# Fitting a minibinder to a Theileria proteasome regulatory protein

A phenylalanine, set beside a proline in a loop rich in acidic residues, is the landmark of this binding site. It belongs to a proteasome regulatory protein from Theileria orientalis, of which the sequence here may be a single domain.

The target sequence: MAEILELDKKRKNIELEMEALIDYLHSDECKNVGLKGALVDNEEFPRDDIDIYAVRKARGRVTCLKNDYDKLTEEIERKLHELHSEYRKNNAV

The starting minibinder, 67 residues long: SEEEFEREDRRFRRKFDRLWDQLEDARDKLEESEDGEDRELIEEDIDIFEDALDKLKKRYEEFLASN

Predicted structure:
């Protein structure tokens, strides 16, 4: 039980970081480019009105955090099944 | 016209200047970076800006050839 609560705490911290990065990507500094806005102009040249490095770094971090979130979700679900299974064994006898 | 040529030539030169500034900034970031993952991201930016400069050079050569 304590292991599941600790994993959930890590998952909630990941959510907080993702929210902060998404807020940054929707800020005035980033011209509200978000996760999916174009990094090129109408002629398909790199934009010069935003910091492309900072935006790509933030987007990449969000992708990594999403993957970590999903891994933690799978681990939590697996541990919940184990806990339920052990409860049934201990009480079936 | 001569005015149209000069206006378009200045437009190309401004794009070159902006791309060179972005490339120089990325190269400066790379020299200052110590984190391997950050360096890889910066190297991708450098490739993007170098490819954009090559594309702009080709378009400029086509512009000169057509005028």
């Amino acid at each position: 039980m304590a292991e599941i609560l600790e994993l959930d705490k890590k998952r909630k911290n990941i959510e907080l970081e993702m929210e902060a990065l998404i807020d940054y990507l929707h800020s005035d500094e980033c011209k509200n480019v978000g996760l999916k806005g174009a990094l090129v102009d109408n002629e398909e040249f790199p934009r010069d009105d935003i910091d492309i490095y900072a935006v790509r770094k933030a987007r990449g971090r969000v992708t990594c955090l999403k993957n970590d979130y999903d891994k933690l979700t799978e681990e939590i679900e697996r541990k919940l099944h184990e806990l339920h299974s052990e409860y049934r064994k201990n009480n079936a006898v | 016209s001569e005015e149209e040529f000069e206006r378009e030539d200045r437009r190309f030169r401004r794009k070159f200047d902006r791309l060179w500034d972005q490339l120089e900034d990325a190269r400066d970031k790379l020299e200052e970076s110590e984190d391997g993952e950050d360096r890889e991201l910066i190297e991708e930016d450098i490739d993007i800006f170098e490819d954009a400069l090559d594309k702009l050079k080709k378009r400029y050569e086509e512009f000169l050839a057509s005028n």

All structures and effects on binding described here are computed, with none measured in the laboratory.

The site combines the target's loop, including Asp41, Glu43, Phe45, Pro46 and Asp48, with a helical patch bearing Ile52, Tyr53, Arg56 and Lys57. Two binder helices lie against it. Each trial makes substitutions in the template, meaning the best binder design so far.

## p.Arg11His + p.Glu44Trp + p.Ala52Trp

What happens when the binder's first helix gains a histidine and its second gains two tryptophans? The set is predicted to impair binding severely. In the template, Arg11 and Glu44 form salt bridges with target Glu43 and Arg56, while Ala52 rests against target Pro46. The variant cannot be placed reliably, so lost charge pairs and crowding are only possible explanations.

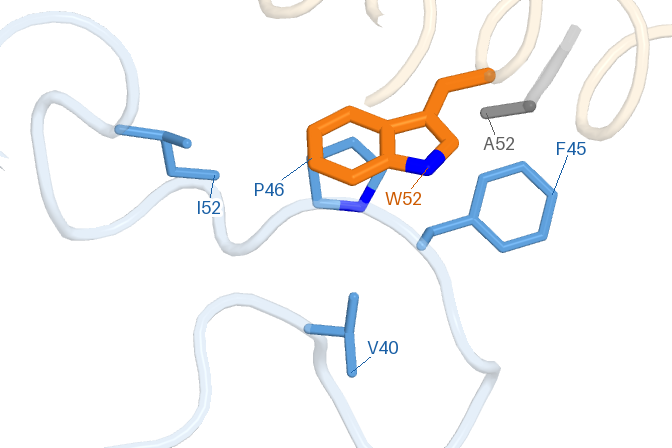
Binder p.Ala52Trp near target Val40, Phe45, Pro46 and Ile52, with the old side chain gray, the new one orange and target residues blue. Here and below, any dashes link polar atoms that lie close in one sampled model; the description keeps to bonds found in a majority of the models.

## p.Arg11Leu + p.Leu56Ile

How does leucine at 11 fare alongside isoleucine at 56? The pair comes out behind in the prediction. Binder Ile56 still packs against target Phe45, but Leu11 gives up the salt bridge to target Glu43 and finds no lasting partner. The missing charge is the likelier cause, though neither substitution is tested alone.

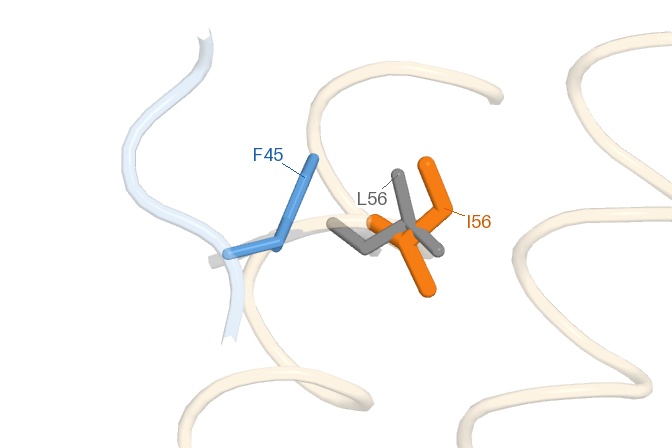
Binder p.Leu56Ile beside target Phe45.

## p.Leu41Gln + p.Ile42Trp + p.Ile48Gln

What if two glutamines and a tryptophan replace three aliphatic residues of the second helix? They are predicted to destabilize the complex, and the binder sits differently. Its positions 41 and 42 leave target Tyr53: Gln41 meets target Leu35 and Arg59, and Trp42 meets Gly60 and Thr63. Binder Gln48 hydrogen-bonds to the target backbone at Leu39 and Val40. The original nonpolar surface may help set the binder's alignment.

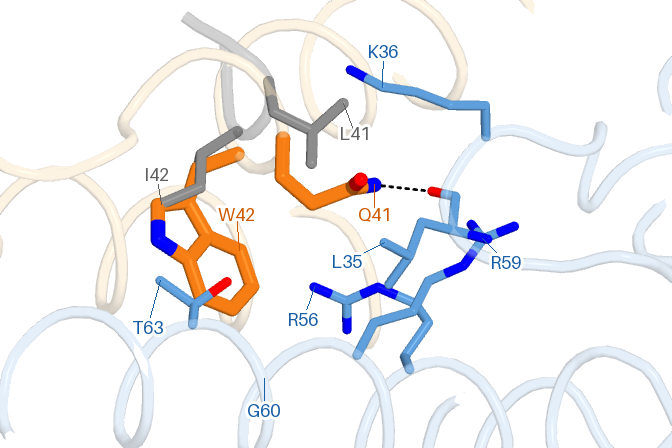
Binder p.Leu41Gln + p.Ile42Trp, with the old binder laid onto the new pose, near target Leu35, Arg56, Arg59, Gly60 and Thr63.

## p.Leu41Ile

Does exchanging leucine for its isomer at 41 matter? It is predicted to improve binding. Binder Ile41 keeps the packing against target Tyr53 and Lys57, while its contact with Arg56 becomes a backbone hydrogen bond. Branching closer to the main chain may seat this nonpolar residue better against the target helix. Ile41 joins the template.

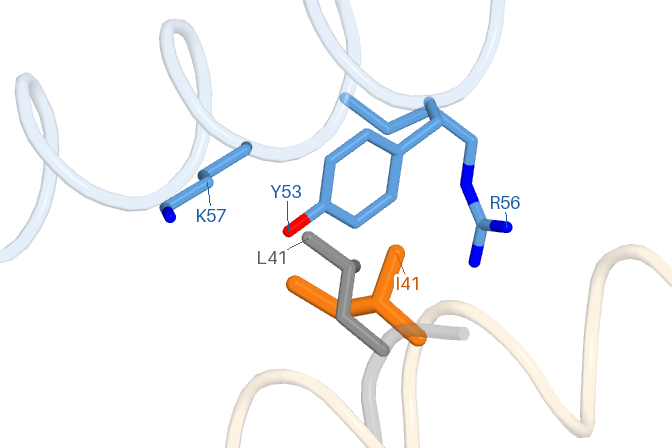
Binder p.Leu41Ile among target Tyr53, Arg56 and Lys57.

## p.Lys15Arg + p.Leu56Asn

What comes of arginine at 15 and asparagine at 56, one on each helix? Together they are predicted to boost binding. Both positions stay against target Phe45, and the salt bridge from 15 moves from target Asp41 to Glu43. Binder Arg18 now pairs with Asp41 and hydrogen-bonds to the backbone of target Pro46. This richer polar network may explain the gain, which cannot be assigned to either substitution. Both are carried forward.

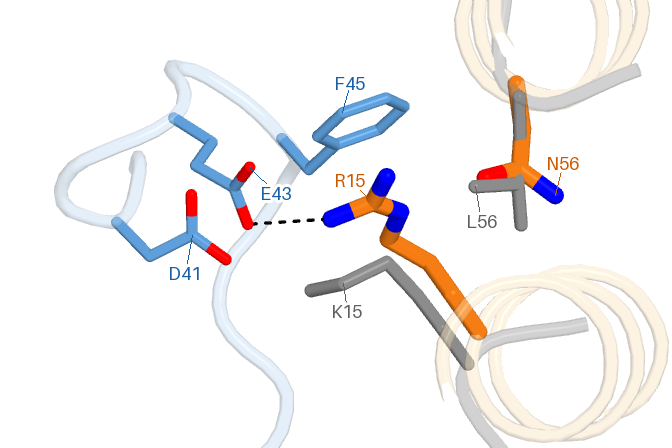
Binder p.Lys15Arg + p.Leu56Asn with target Asp41, Glu43 and Phe45.

## p.Arg18Met

How does methionine compare with arginine at 18 in the first helix? It is predicted to diminish binding. Met18 still lies against target Asp48, but loses the salt bridges to Asp41 and Asp48 and the hydrogen bond to the Pro46 backbone. Binder Phe49 also parts from target Ile52. A long side chain apparently needs arginine's charged, hydrogen-bonding tip to serve here.

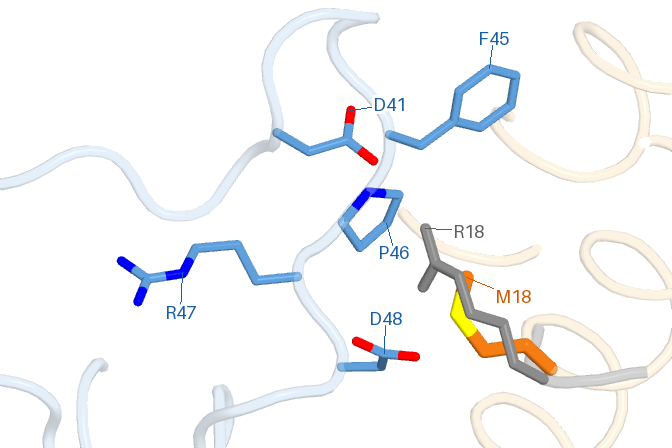
Binder p.Arg18Met facing target Asp41, Pro46 and Asp48.

## p.Ala52Gly

What does removing the methyl group at 52 do? Predicted binding is essentially unchanged, and the template keeps alanine. Glycine gives up the packing on target Pro46 and only grazes Phe45, while binder Arg59 gains a hydrogen bond to the backbone of target Glu43. These changes may offset each other.

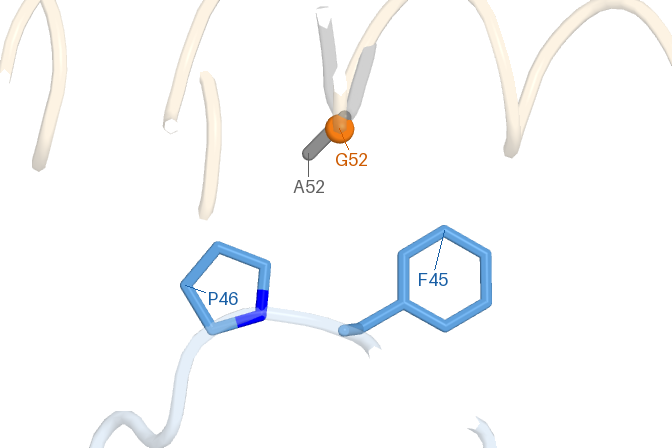
Binder p.Ala52Gly near target Phe45 and Pro46.

## p.Leu19Ile

And leucine to isoleucine at 19, in the first helix? The variant comes out about level in the prediction and is set aside. Ile19 touches target Phe45 but no longer Pro46, which also loses contact with binder Ile48. Some packing around the proline therefore seems dispensable.

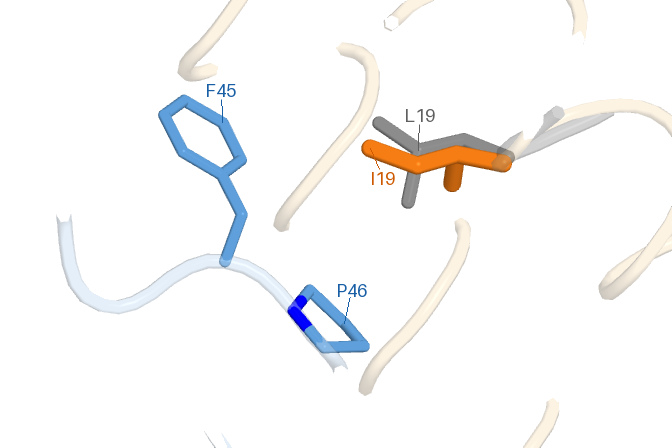
Binder p.Leu19Ile alongside target Phe45 and Pro46.

## p.Leu19Tyr + p.Ile48Gln + p.Lys55Met

Where do tyrosine at 19, glutamine at 48 and methionine at 55 leave the design? It comes out behind in the prediction. Tyr19 adds a hydrogen bond to the backbone of target Pro46, Gln48 one to target Arg56, and binder Arg59 one to the Glu43 backbone.

However, Met55 cannot keep lysine's bond to the target's Glu44 backbone. Binder Arg18 also loses its links to target Asp41 and Pro46, and binder Gln22 its bond to the Arg47 backbone. Disturbing that network plausibly costs more than the new bonds repay.

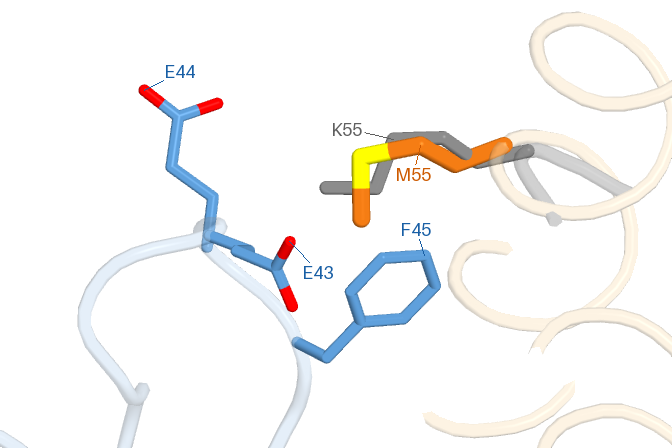
Binder p.Lys55Met beside target Glu43, Glu44 and Phe45.

## p.Asp51Asn

Does neutralizing the aspartate at 51 make a difference? Hardly any is predicted, so Asp51 stays. Neither side chain makes a persistent contact with the target from this spot on the second helix, which fits the flat result.

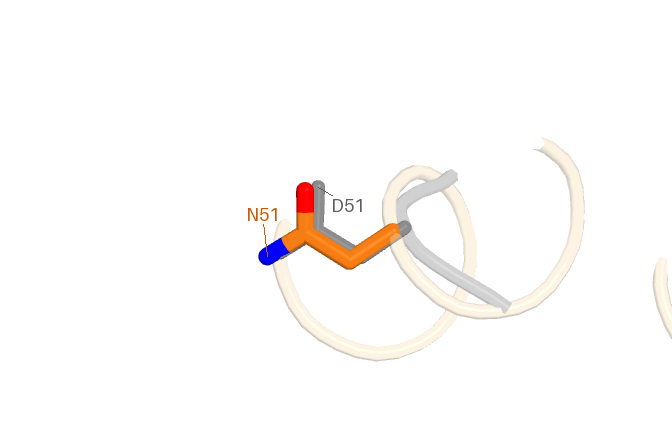
Binder p.Asp51Asn, with no target residue near enough to draw.

## p.Arg18Val + p.Asp38Pro + p.Phe49Leu

What follows from valine at 18, proline at 38 and leucine at 49? The trio is predicted to destabilize the complex greatly, and no dependable bound arrangement emerges. It removes the arginine that pairs with target Asp41 and Asp48, the aspartate that pairs with target Lys57, and the ring that covers target Pro46 and Ile52. Proline may also strain the second helix, but the individual costs cannot be separated.

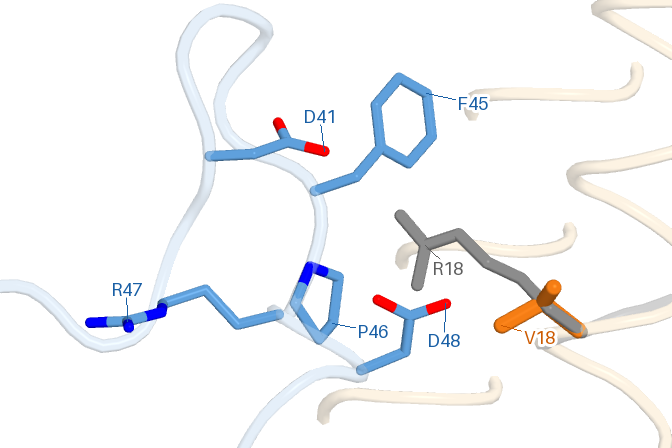
Binder p.Arg18Val, with the variant laid onto the earlier design's pose, near target Asp41, Pro46 and Asp48.

## p.Lys55Glu

What if the charge at 55 is reversed? Predicted binding holds about steady, and the template is unchanged. Glu55 still packs against target Phe45 but lacks lysine's hydrogen bond to the backbone of target Glu44. Binder Arg59 picks up a bond to the neighbouring Glu43 backbone, perhaps compensating.

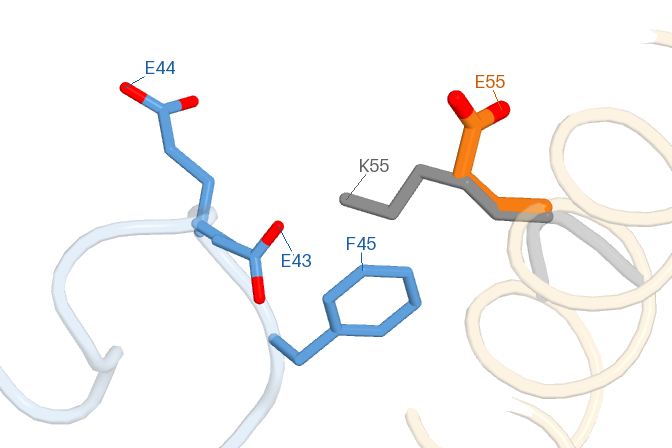
Binder p.Lys55Glu with target Glu43, Glu44 and Phe45.

## p.Ile48Met

How does an unbranched methionine do at 48? It comes out roughly even in the prediction and is not adopted. The longer side chain reaches target Ile52 as well as Pro46, and binder Arg59 bonds to the target's Glu43 backbone. Meanwhile, binder Ile41 loses its backbone hydrogen bond to target Arg56, so gains and losses may balance.

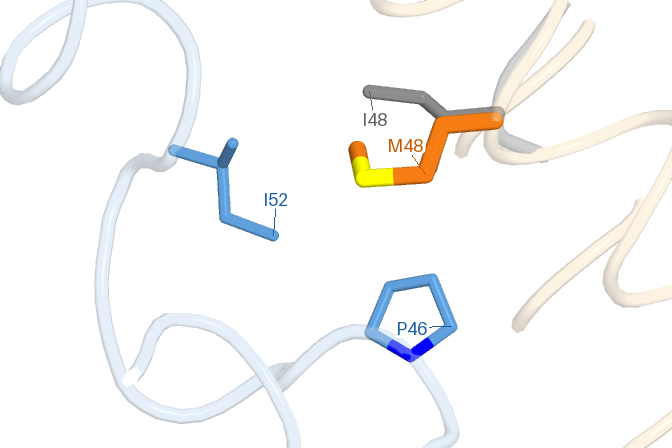
Binder p.Ile48Met near target Pro46 and Ile52.

## p.Lys55Met

What does methionine at 55 do by itself? It has little predicted effect, and lysine remains. As with glutamate, packing on target Phe45 survives, the bond to the target's Glu44 backbone goes, and binder Arg59 bonds to the Glu43 backbone. The earlier setback involving Met55 thus probably arises from Tyr19, Gln48 or the combination.

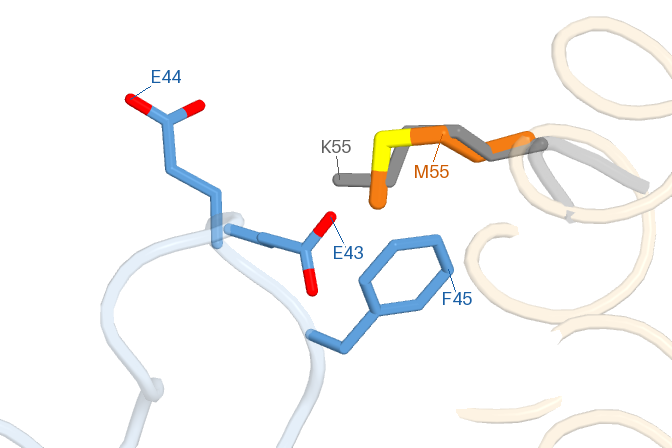
Binder p.Lys55Met next to target Glu43, Glu44 and Phe45.

## p.Lys29Leu + p.Ala52Gly + p.Lys55Glu

How do glycine at 52 and glutamate at 55 combine with leucine at 29? The prediction is about level, leaving the template as it is. From the first helix, Leu29 lies against target Tyr53 as lysine does, suggesting that this contact needs no charge. Gly52 skims target Phe45, Glu55 packs against it, and binder Arg59 again reaches the Glu43 backbone.

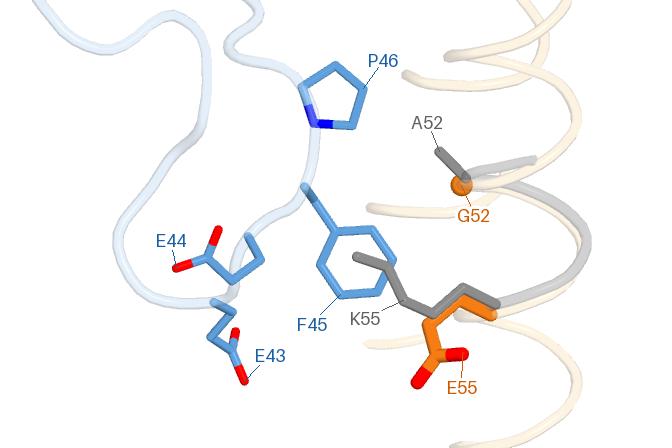
Binder p.Ala52Gly + p.Lys55Glu by target Glu43, Glu44, Phe45 and Pro46.

## p.Arg15Ile + p.Asp45Trp + p.Ala52Leu

What is the effect of more hydrophobic residues at 15, 45 and 52? They are predicted to diminish binding sharply. In the template, Arg15 and Asp45 form salt bridges with target Glu43 and Arg56, and little Ala52 sits against target Pro46. Losing both charges while adding bulk could spoil the fit, but the variant's placement is too uncertain to tell.

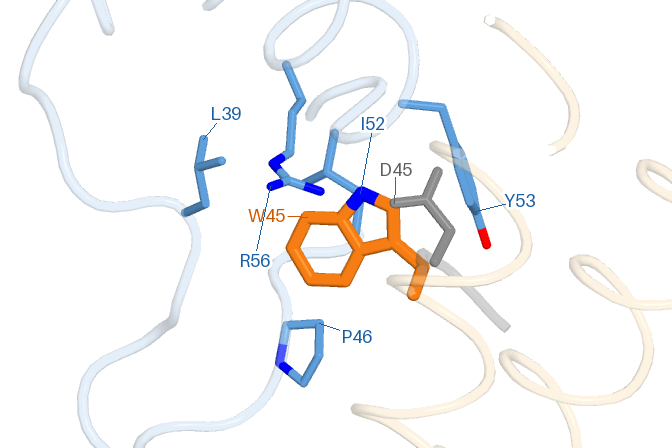
Binder p.Asp45Trp amid target Leu39, Pro46, Ile52, Tyr53 and Arg56.

## p.Lys29Ala + p.Ile41Leu + p.Asn56Leu

What happens if 41 and 56 return to leucine while 29 becomes alanine? The design comes out far behind in the prediction, without a trustworthy pose. Binder Lys29 and Ile41 both contact target Tyr53 in the template, and Asn56 contacts Phe45. Altering two partners of the tyrosine may matter, but both leucines are compatible with the starting pose, and the contacts do not explain so large a drop.

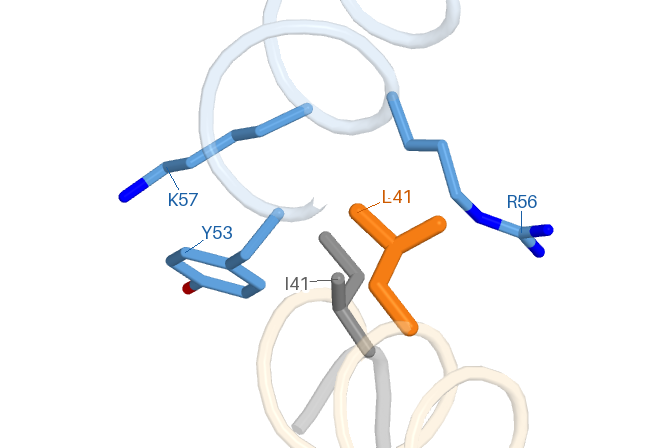
Binder p.Ile41Leu with target Tyr53, Arg56 and Lys57.

## p.Ile48Met + p.Ala52Gly + p.Lys55Glu

What do methionine at 48, glycine at 52 and glutamate at 55 do together? They are predicted to stabilize the complex, although each is about neutral alone. Met48 now reaches target Leu39 as well as Pro46 and Ile52, Gly52 lightly brushes Phe45 and Pro46, and Glu55 stays against Phe45. Binder Asp38 gains packing on target Tyr53 and binder Arg59 bonds to the Glu43 backbone, while Ile41 loses its backbone bond to target Arg56.

The three substitutions occupy successive helical turns, so perhaps the room left by glycine lets methionine settle further in. All three enter the template.

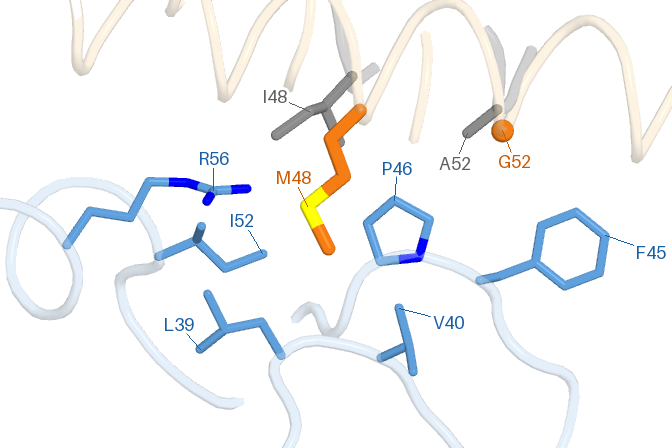
Binder p.Ile48Met + p.Ala52Gly among target Leu39, Phe45, Pro46 and Ile52.

## p.Lys15Arg + p.Leu41Ile + p.Ile48Met + p.Ala52Gly + p.Lys55Glu + p.Leu56Asn

These six substitutions make up the best design overall, which comes out far ahead of the start in the prediction and has a confidently modelled interface.

Its sequence: SEEEFEREDRRFRRRFDRLWDQLEDARDKLEESEDGEDREIIEEDIDMFEDGLDENKKRYEEFLASN

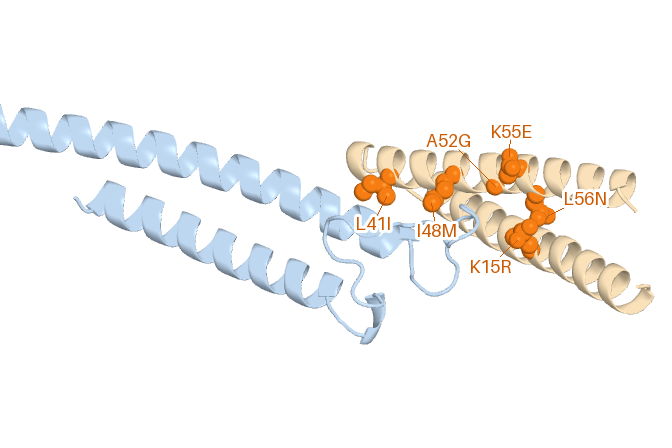
The whole final complex, with the target pale blue, the binder pale orange and side chains that differ from the start as orange spheres.

What, then, does this target want from a binder? Opposite its acidic loop, the predictions favor arginines: binder Arg11 and Arg15 for target Glu43, and Arg18 for Asp41, Asp48 and the Pro46 backbone. The evidence is most direct for Arg18. Binder Gln22 and Arg59 donate further hydrogen bonds to the loop's backbone.

Around target Pro46, they favor nonpolar side chains at binder 19, 48 and 49, with Met48 extending to target Leu39 and Ile52 when accompanied by Gly52 and Glu55. Target Phase45 accepts polar neighbours at binder 15, 55, 56 and 59, and position 55 tolerates either charge or none.

Along the target helix, the favored arrangement surrounds Tyr53 with isoleucines at binder 41 and 42 and lysine or leucine at 29. Binder Asp38 pairs with target Lys57, and binder Glu44 and Asp45 with target Arg56.

The predictions argue against removing the charge at 18. More tentatively, since these changes come in groups, they discourage stripping other salt bridges, enlarging position 52, and putting polar or bulky residues at 41 and 42. They also favor trying neutral neighbouring substitutions together before discarding them.